Target, a DUF3783 domain-containing protein from Bacillota: MNAKLIIYRKEKIQNYESLKQLCLLMNIEIILLNEQMTQNKVKDILNKKIKKTKKNNLEAAVVVFSNVASLQMDQILSKLKNNSTLCLKAVVTATNYNWTFEKLVLHLLEEYQKNK

Starting minibinder: MSEEELRRFVEEAKAKVFEDLKDEAARRYGISDEEVREILERAGEKAIEFHHRHPVGFDKRDYIYELVKAAFNDELAAVVRERRRRQ

Predicted structure:
């Protein structure tokens, strides 16, 4: 229903401030995660029921789209295209909604390695 | 995923989006089932193009469903805006 963007490691996203302004204009809520939040389930993050969990530094920036329009995703992805550090991207699905964020990121890394 | 597999999942997603959203499109915007099917044809093609530009996601069926649904909502909004301008 409400469009949201989960961002892990915003400091690794060169165009973050531009992205933030774009999301504000498009009425997309940004949910920021730090290294003490990665073991929360995606569904709990989206519902802002985030608990402090064991510290775990995942090695990539991650952007996850929830209920974002196709044209809006295209614009956001274009801003991320030339990022100097690895930025993994995903869409929330019925399957990964029930995963921890850490599990989602490990699966994104596995897919990234297969398609290198 | 192969191109054949992608297109199969897009067709499945179009059918599911049709069943999930056709009644709301008719009730809220007066969009007929035939018009929804036409919008979904364009949405399916846009989802394929999107996937080729941005290969993101896992769990192939659920991922493709979300792409088609997102494209459908974009196309539906465009149709609604065009109709309001003509009225």
């Amino acid at each position: 229903m409400n469009a949201k963007l989960i961002i892990y490691r915003k400091e690794k996203i060169q165009n973050y401030e531009s992205l933030k302004q774009l999301c504000l204009l498009m009425n997309i809520e940004i949910i920021l995660l730090n290294e003490q939040m990665t073991q929360n389930k995606v569904k709990d993050i989206l519902n802002k029921k985030i608990k402090k969990t064991k510290k775990n530094n995942l090695e990539a920036a991650v952007v996850v789209f929830s209920n974002v329009a196709s044209l809006q995703m295209d614009q956001i992805l274009s801003k991320l295209k030339n990022n100097s550090t690895l930025c993994l991207k995903a869409v929330v699905t019925a399957t990964n909604y029930n995963w921890t964020f850490e599990k989602l990121v490990l699966h994104l890394l596995e897919e990234y390695q297969k398609n290198k | 995923m192969s191109e054949e597999e992608l297109r199969r999942f897009v067709e499945e997603a179009k059918a599911k989006v049709f069943e999930d959203l056709k009644d709301e499109a008719a009730r809220r915007y007066g969009i007929s089932d035939e018009e929804v099917r036409e919008i979904l044809e364009r949405a399916g093609e846009k989802a394929i193009e999107f996937h080729h530009r941005h290969p993101v996601g896992f769990d192939k069926r659920d991922y493709i469903y979300e792409l088609v649904k997102a494209a459908f909502n974009d196309e539906l909004a465009a149709v609604v805006r065009e109709r309001r301008r003509r009225q």

All structures and effects on binding described here are computed, not measured.

## Variant 1: D59->Q

Binder loop residue D59 rests against target T95. With glutamine in its place, predicted binding is essentially unchanged. Q59 finds no lasting partner, which suggests that the T95 contact contributes little. The starting design remains the parent, the best design so far and the basis for the next edit.

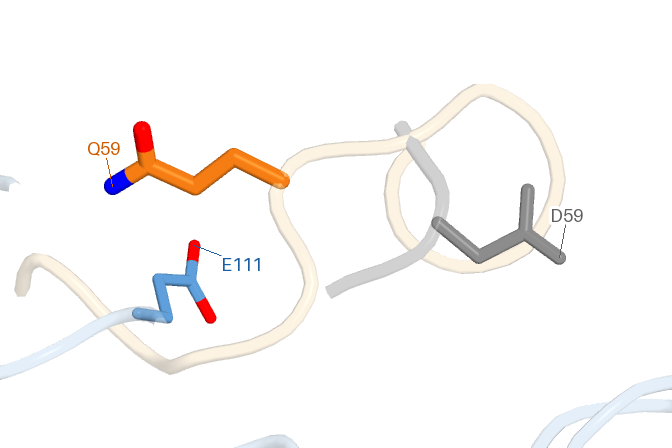
D59->Q near target E111, with the old binder laid onto the new pose, the old side chain in gray, the new one in orange and the target in blue. Only one of the repeated predictions is pictured each time, with dashes for its possible hydrogen bonds; the text follows the consensus of the predictions, so the two can differ.

## Variant 2: A71->V

A71, in binder helix 3, only grazes target S70. The modelled interaction gets much stronger, and this variant becomes the parent.

V71 still only grazes S70, but contacts shift elsewhere. Binder H54, V56 and Y63 gain packing against target D74, L77 and V91, respectively, while target T95 loses its contact with binder D59 and its backbone hydrogen bond with binder D62. The bulkier nonpolar side chain may help indirectly, by changing how the binder sits.

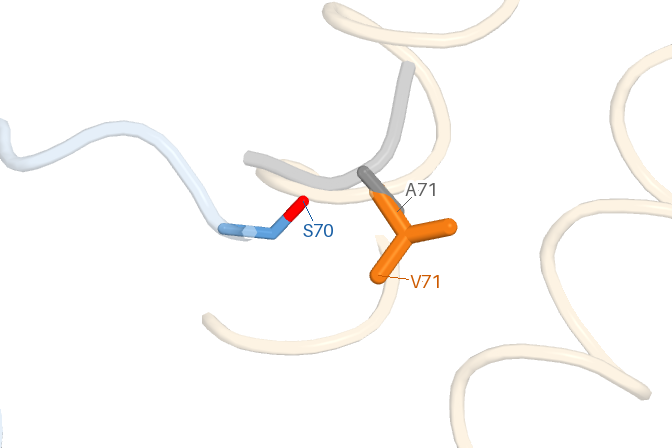
A71->V beside target S70.

## Variant 3: F58->G

In the binder loop, F58 lies against target L108 and E111. Removing its ring is predicted to improve binding, and the edit is carried forward.

The backbone of G58 now hydrogen-bonds to target E111, binder G57 forms a backbone-to-backbone hydrogen bond with target K89, and binder D59 returns to target T95. Glycine's small size and flexibility probably let the loop settle against the target strand.

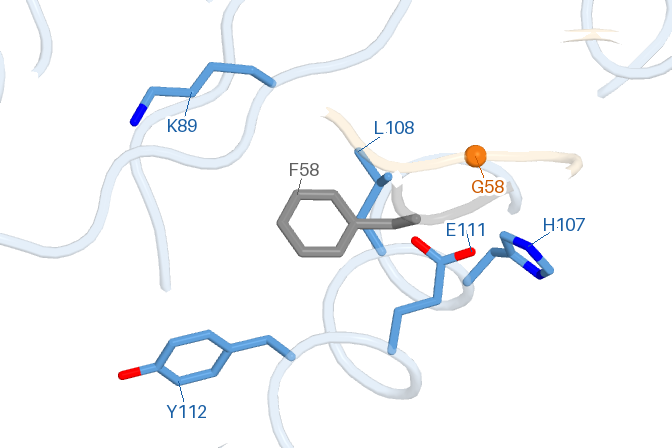
F58->G among target K89, H107, L108, E111 and Y112.

## Variant 4: D62->E

D62, in binder helix 3, touches target T93 and hydrogen-bonds to T95. Computed binding goes down with the longer acid, so the parent keeps D62.

E62 hydrogen-bonds to both threonines and to the T95 backbone, while binder D59 loses its hold on T95. The added bonds may not repay the cost of fitting and ordering a longer, more flexible side chain.

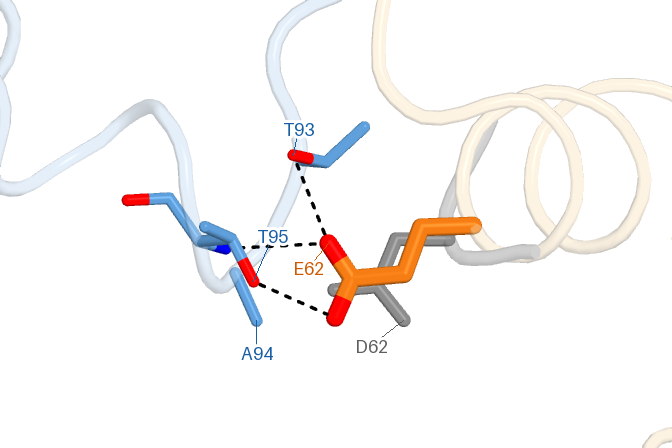
D62->E with target T93, A94 and T95.

## Variant 5: P55->E

Binder loop residue P55 makes only glancing contact with target K89. Predicted binding is improved, making this variant the new parent.

E55 is just as marginal a partner for K89. Elsewhere, the backbone of binder R53 gains a hydrogen bond to target K81, while binder V56 and D59 leave target K89 and T95, respectively. Removing proline may let the loop relax, and a negative charge may suit the nearby target lysines, although no salt bridge appears.

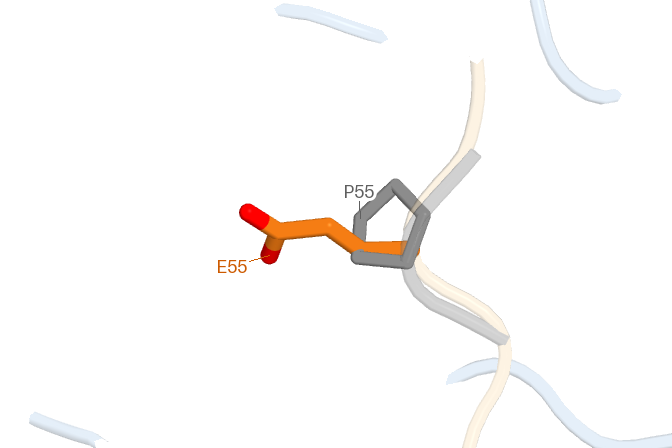
P55->E, with no target residue close enough to be drawn.

## Variant 6: D74->K

The binder's D74, in helix 3, hydrogen-bonds to the backbone of target S70 and L71 and to the S70 side chain. Reversing its charge makes the modelled interaction far weaker, and the edit is dropped.

K74 cannot be placed reliably, so its contacts are unknown. Aspartate probably caps the start of the target helix by accepting bonds from exposed backbone NH groups, which lysine's side chain cannot do.

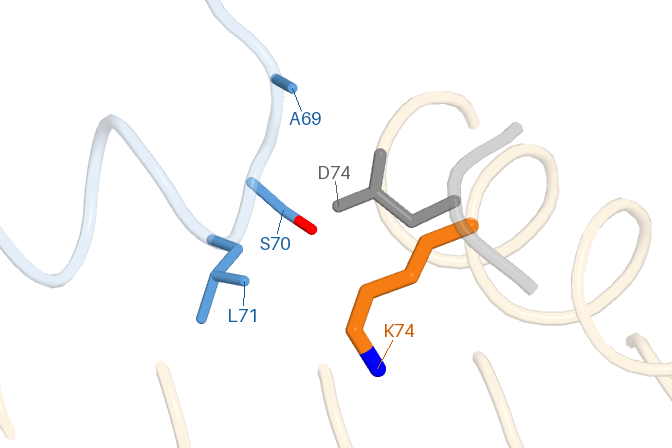
Binder D74->K near target A69, S70 and L71.

## Variant 7: A70->D

A70, in binder helix 3, sits against target S70. Aspartate here is predicted to impair binding severely, and alanine stays.

D70 touches target A69 and S70 and hydrogen-bonds to the serine's backbone and side chain. However, binder D74 loses its bond to that backbone, and binder E66 comes away from target V91 and T93. The new acid seems to compete with an existing anchor and disturb the helix's fit.

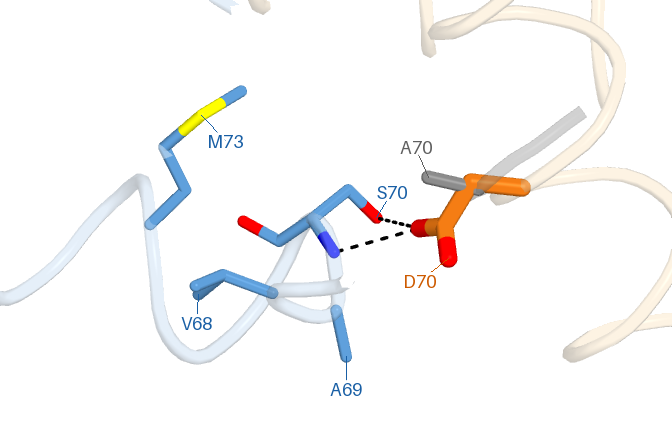
A70->D with target V68, A69, S70 and M73.

## Variant 8: K60->S

K60, early in binder helix 3, just brushes target E111. Computed binding holds about level with serine, and the parent is retained. S60 has no persistent target contact. Despite their opposite charges, the lysine and glutamate apparently gain little from each other.

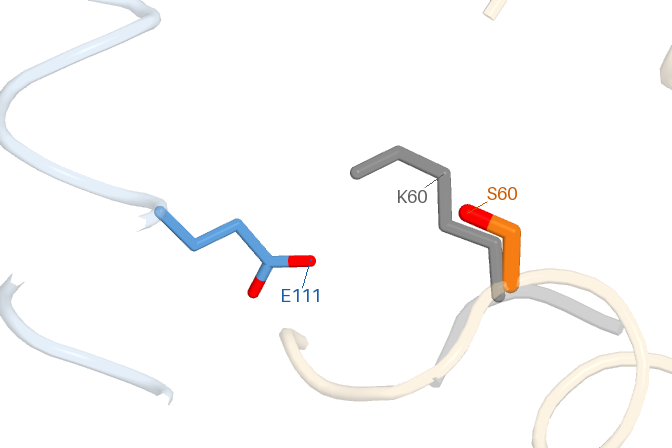
K60->S near target E111.

## Variant 9: L67->A

L67, in binder helix 3, scarcely reaches target M73. Predicted binding is sharply reduced with alanine, so the edit is discarded.

A67 has no stable contact with the target, and neighbouring binder E66 loses target T93. These small changes hardly explain so large an effect. Leucine may support the binder's own packing and thereby position helix 3.

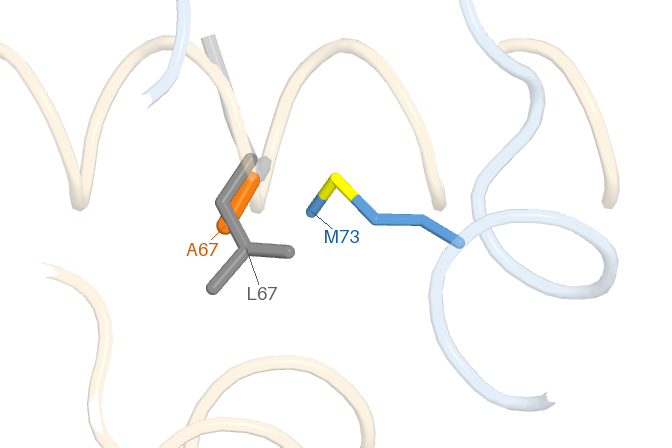
L67->A near target M73.

## Variant 10: Y63->L

Y63, in binder helix 3, leans on target V91. Leucine leaves the modelled interaction about as strong as before, and the parent keeps tyrosine.

L63 covers the same valine, binder G57 gains a backbone-to-backbone hydrogen bond with it, and binder D59 touches target T95 again. Nonpolar contact appears sufficient here, without the ring or hydroxyl.

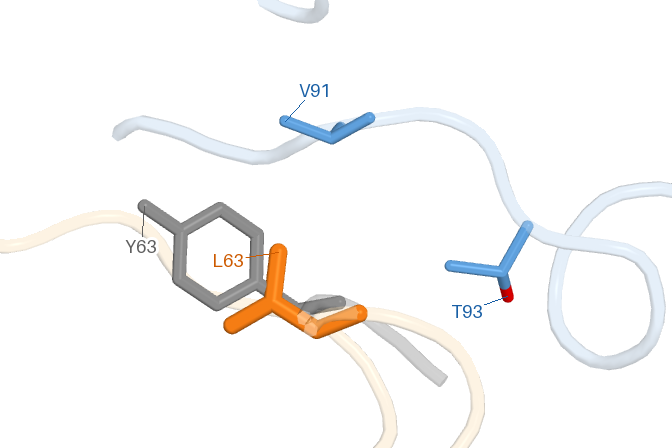
Y63->L with target V91 and T93.

## Variant 11: F50->L

From binder helix 2, F50 spans M73, D74 and L77 on a target helix. Computed binding goes down with leucine, which is not adopted.

Of those partners, L50 keeps only target D74, although binder V56 regains target K89. The smaller side chain probably cannot cover the nonpolar patch formed by M73 and L77.

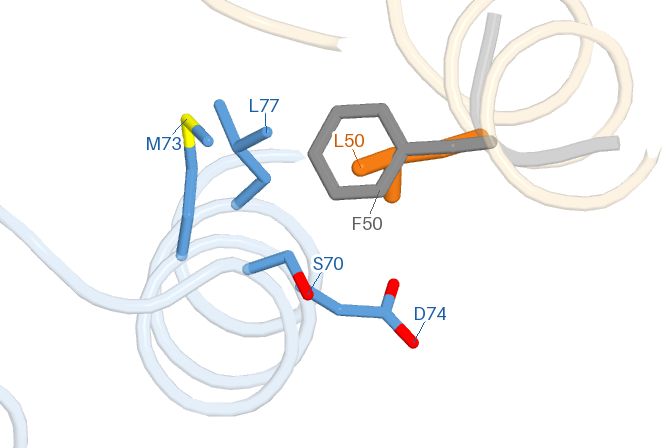
F50->L facing target S70, M73, D74 and L77.

## Variant 12: G57->P

Binder loop residue G57 shares a backbone hydrogen bond with target K89. With proline, the modelled interaction gets much weaker, and the parent stands.

P57 merely skims target K89, A90, L108 and E111. Binder R53 and G58 lose their backbone bonds to target K81 and E111, and binder V56 exchanges target A90 for K89. Proline lacks a backbone NH and restricts the chain's shape, either of which could undo the loop's pairing.

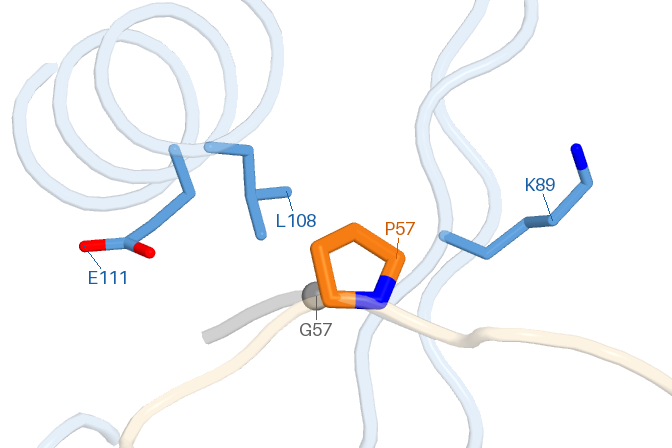
G57->P among target K89, L108 and E111.

## Variant 13: A70->E

Binder A70, whose methyl group meets target S70, now becomes glutamate. Predicted binding is greatly reduced, and the edit is set aside.

E70 still touches S70, so the contacts do not explain the loss. Together with A70->D, the result suggests that the site has little room, disfavors negative charge, or both.

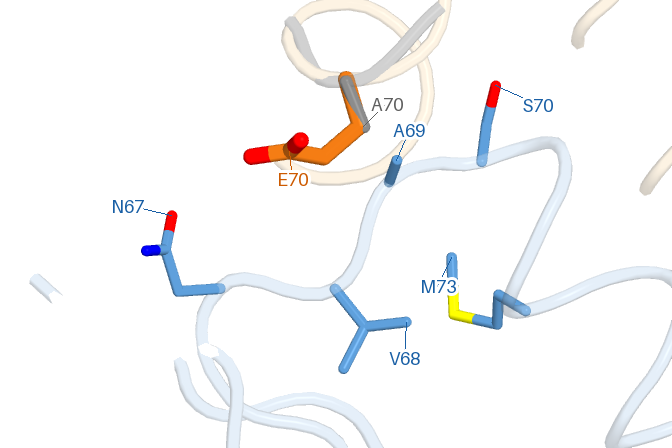
A70->E with target N67, V68, A69, S70 and M73.

## Variant 14: F50->E

Glutamate replaces the binder's F50 ring, which covers target M73, D74 and L77. Computed binding goes down steeply, so F50 stays.

E50 makes only faint contact with target S70, and binder R53 loses its backbone bond to target K81. The penalty exceeds leucine's, plausibly because this edit both removes nonpolar packing and brings a like charge toward target D74.

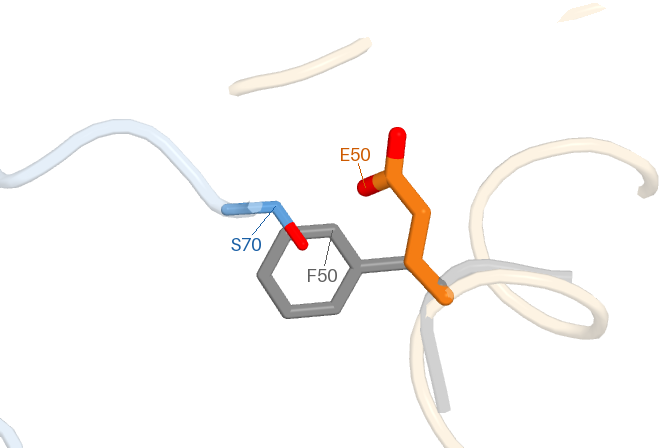
F50->E near target S70, with the old binder laid onto the new pose.

## Variant 15: R53->Y

R53, in binder helix 2, forms a salt bridge with target D74 and bonds through its backbone to target K81. Tyrosine is predicted to impair binding greatly and is not kept.

Y53 has no steady partner. Binder F50 loses target M73, D74 and L77, while binder H52 moves onto the latter two and hydrogen-bonds to the aspartate. The salt bridge may hold helix 2 in the alignment that F50 needs.

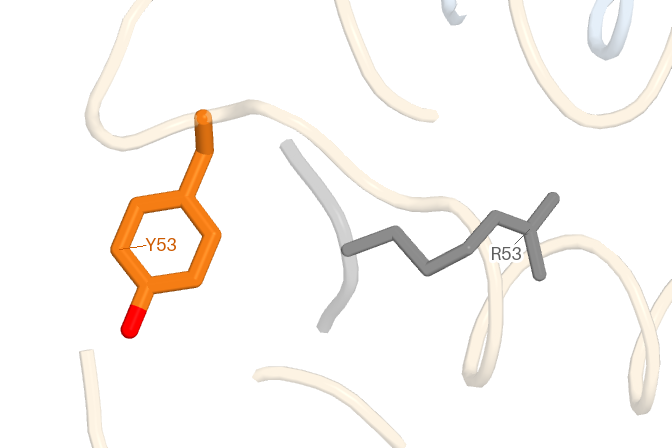
R53->Y, with the old binder laid onto the new pose and no target residue close enough to be drawn.

## Variant 16: K60->R

Binder K60, at the fringe of target E111, is exchanged for another positive residue. Predicted binding is about the same, and the parent is unchanged.

R60 does not engage the target consistently, while binder V56 regains target K89. As with serine, the result suggests that this side chain matters little to the interface.

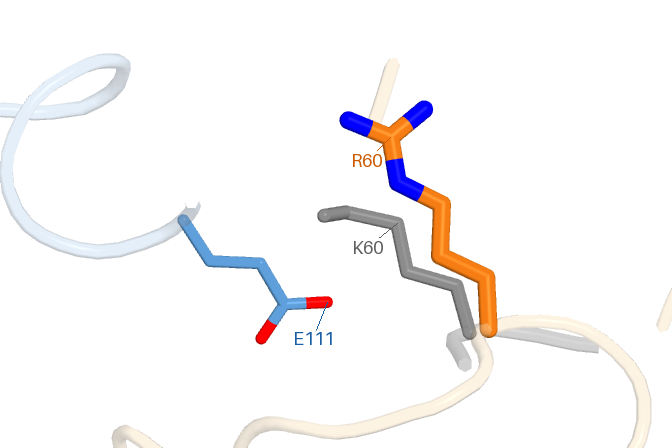
K60->R near target E111.

## Variant 17: L67->F

Binder L67, in light contact with target M73, becomes an aromatic residue. The modelled interaction gets far weaker, so leucine remains.

F67 does pack against M73, but binder A70 loses target S70, and binder D74 loses its bond to the target L71 backbone. The ring may lever that end of helix 3 away. With alanine also disfavored, the position seems to need an intermediate size.

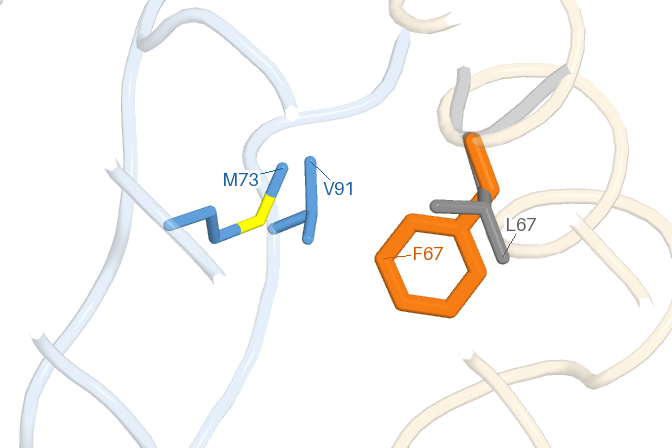
L67->F with target M73 and V91.

## Variant 18: V71->D

In the current parent, binder V71 rests on target S70. Computed binding goes down with aspartate, and valine is retained.

D71 keeps that contact and hydrogen-bonds to the serine's backbone and side chain. Binder F50 also reaches S70, and binder A70 meets target N67 and V68. Farther away, binder R53, V56 and G58 lose target K81, L77 and E111, respectively. The new bonds may pull the binder toward S70 at the loop's expense.

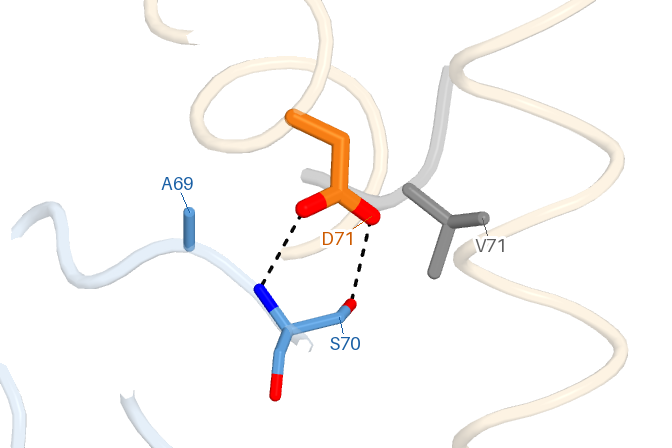
V71->D beside target A69 and S70.

## Variant 19: E66->F

E66, in binder helix 3, lies across target V91 and T93. Predicted binding is reduced with phenylalanine, and the edit is not carried forward.

F66 keeps V91 but trades T93 for target M73. Glutamate's flexible stem and polar tip may better suit the boundary between valine and threonine.

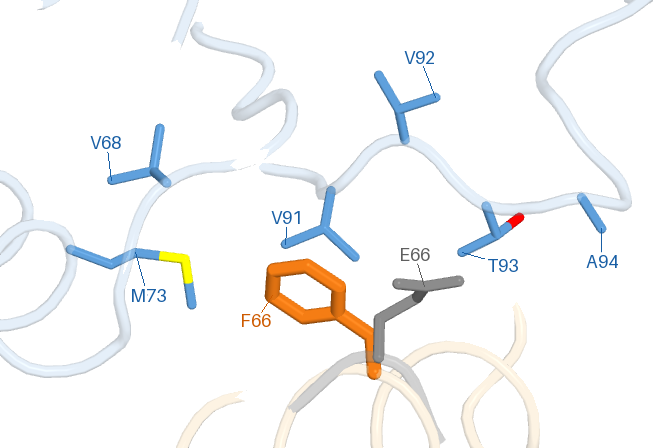
E66->F among target V68, M73, V91, V92, T93 and A94.

## The resulting design

The best design combines A71->V/F58->G/P55->E. Its modelled interaction is much stronger than that of the start, and its interface is predicted with confidence.

Final sequence: MSEEELRRFVEEAKAKVFEDLKDEAARRYGISDEEVREILERAGEKAIEFHHRHEVGGDKRDYIYELVKAVFNDELAAVVRERRRRQ

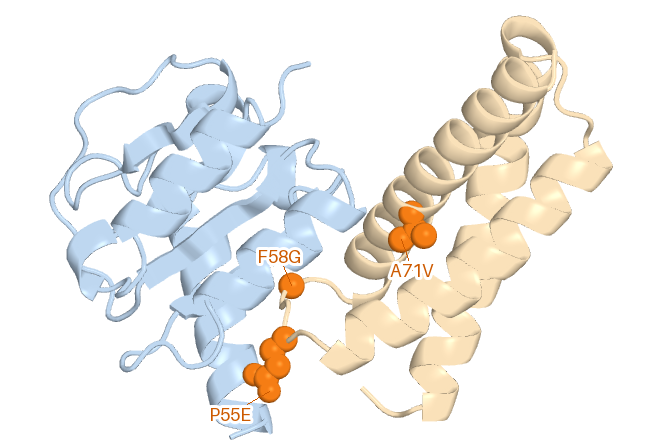
The whole final complex, with the target in pale blue, the binder in pale orange and the side chains that differ from the start as orange spheres.

## What the predictions favor

In binder helix 2, the predictions favor an aromatic F50 over target M73 and L77, with R53 supplying a salt bridge to target D74. In the binder loop, H54 and V56 also meet that target helix, though neither is tested by an edit. Glycines are preferred at 57 and 58, where the backbone bonds to target K89 and E111, and glutamate is preferred to proline at 55.

In binder helix 3, the favored residues are a short acid at 62 for target T95, tyrosine or leucine at 63 for target V91, glutamate at 66 and a medium-sized leucine at 67. Around target S70, they are a small A70, a nonpolar V71 and a hydrogen-bond-accepting D74. Binder positions 59 and 60 tolerate the edits tried.

The predictions argue against proline at binder position 57, acids at 50, 70 or 71, aromatic rings at 53, 58, 66 or 67, and lysine at 74. They also caution against adding a local hydrogen bond or contact when it costs the binder its anchors elsewhere.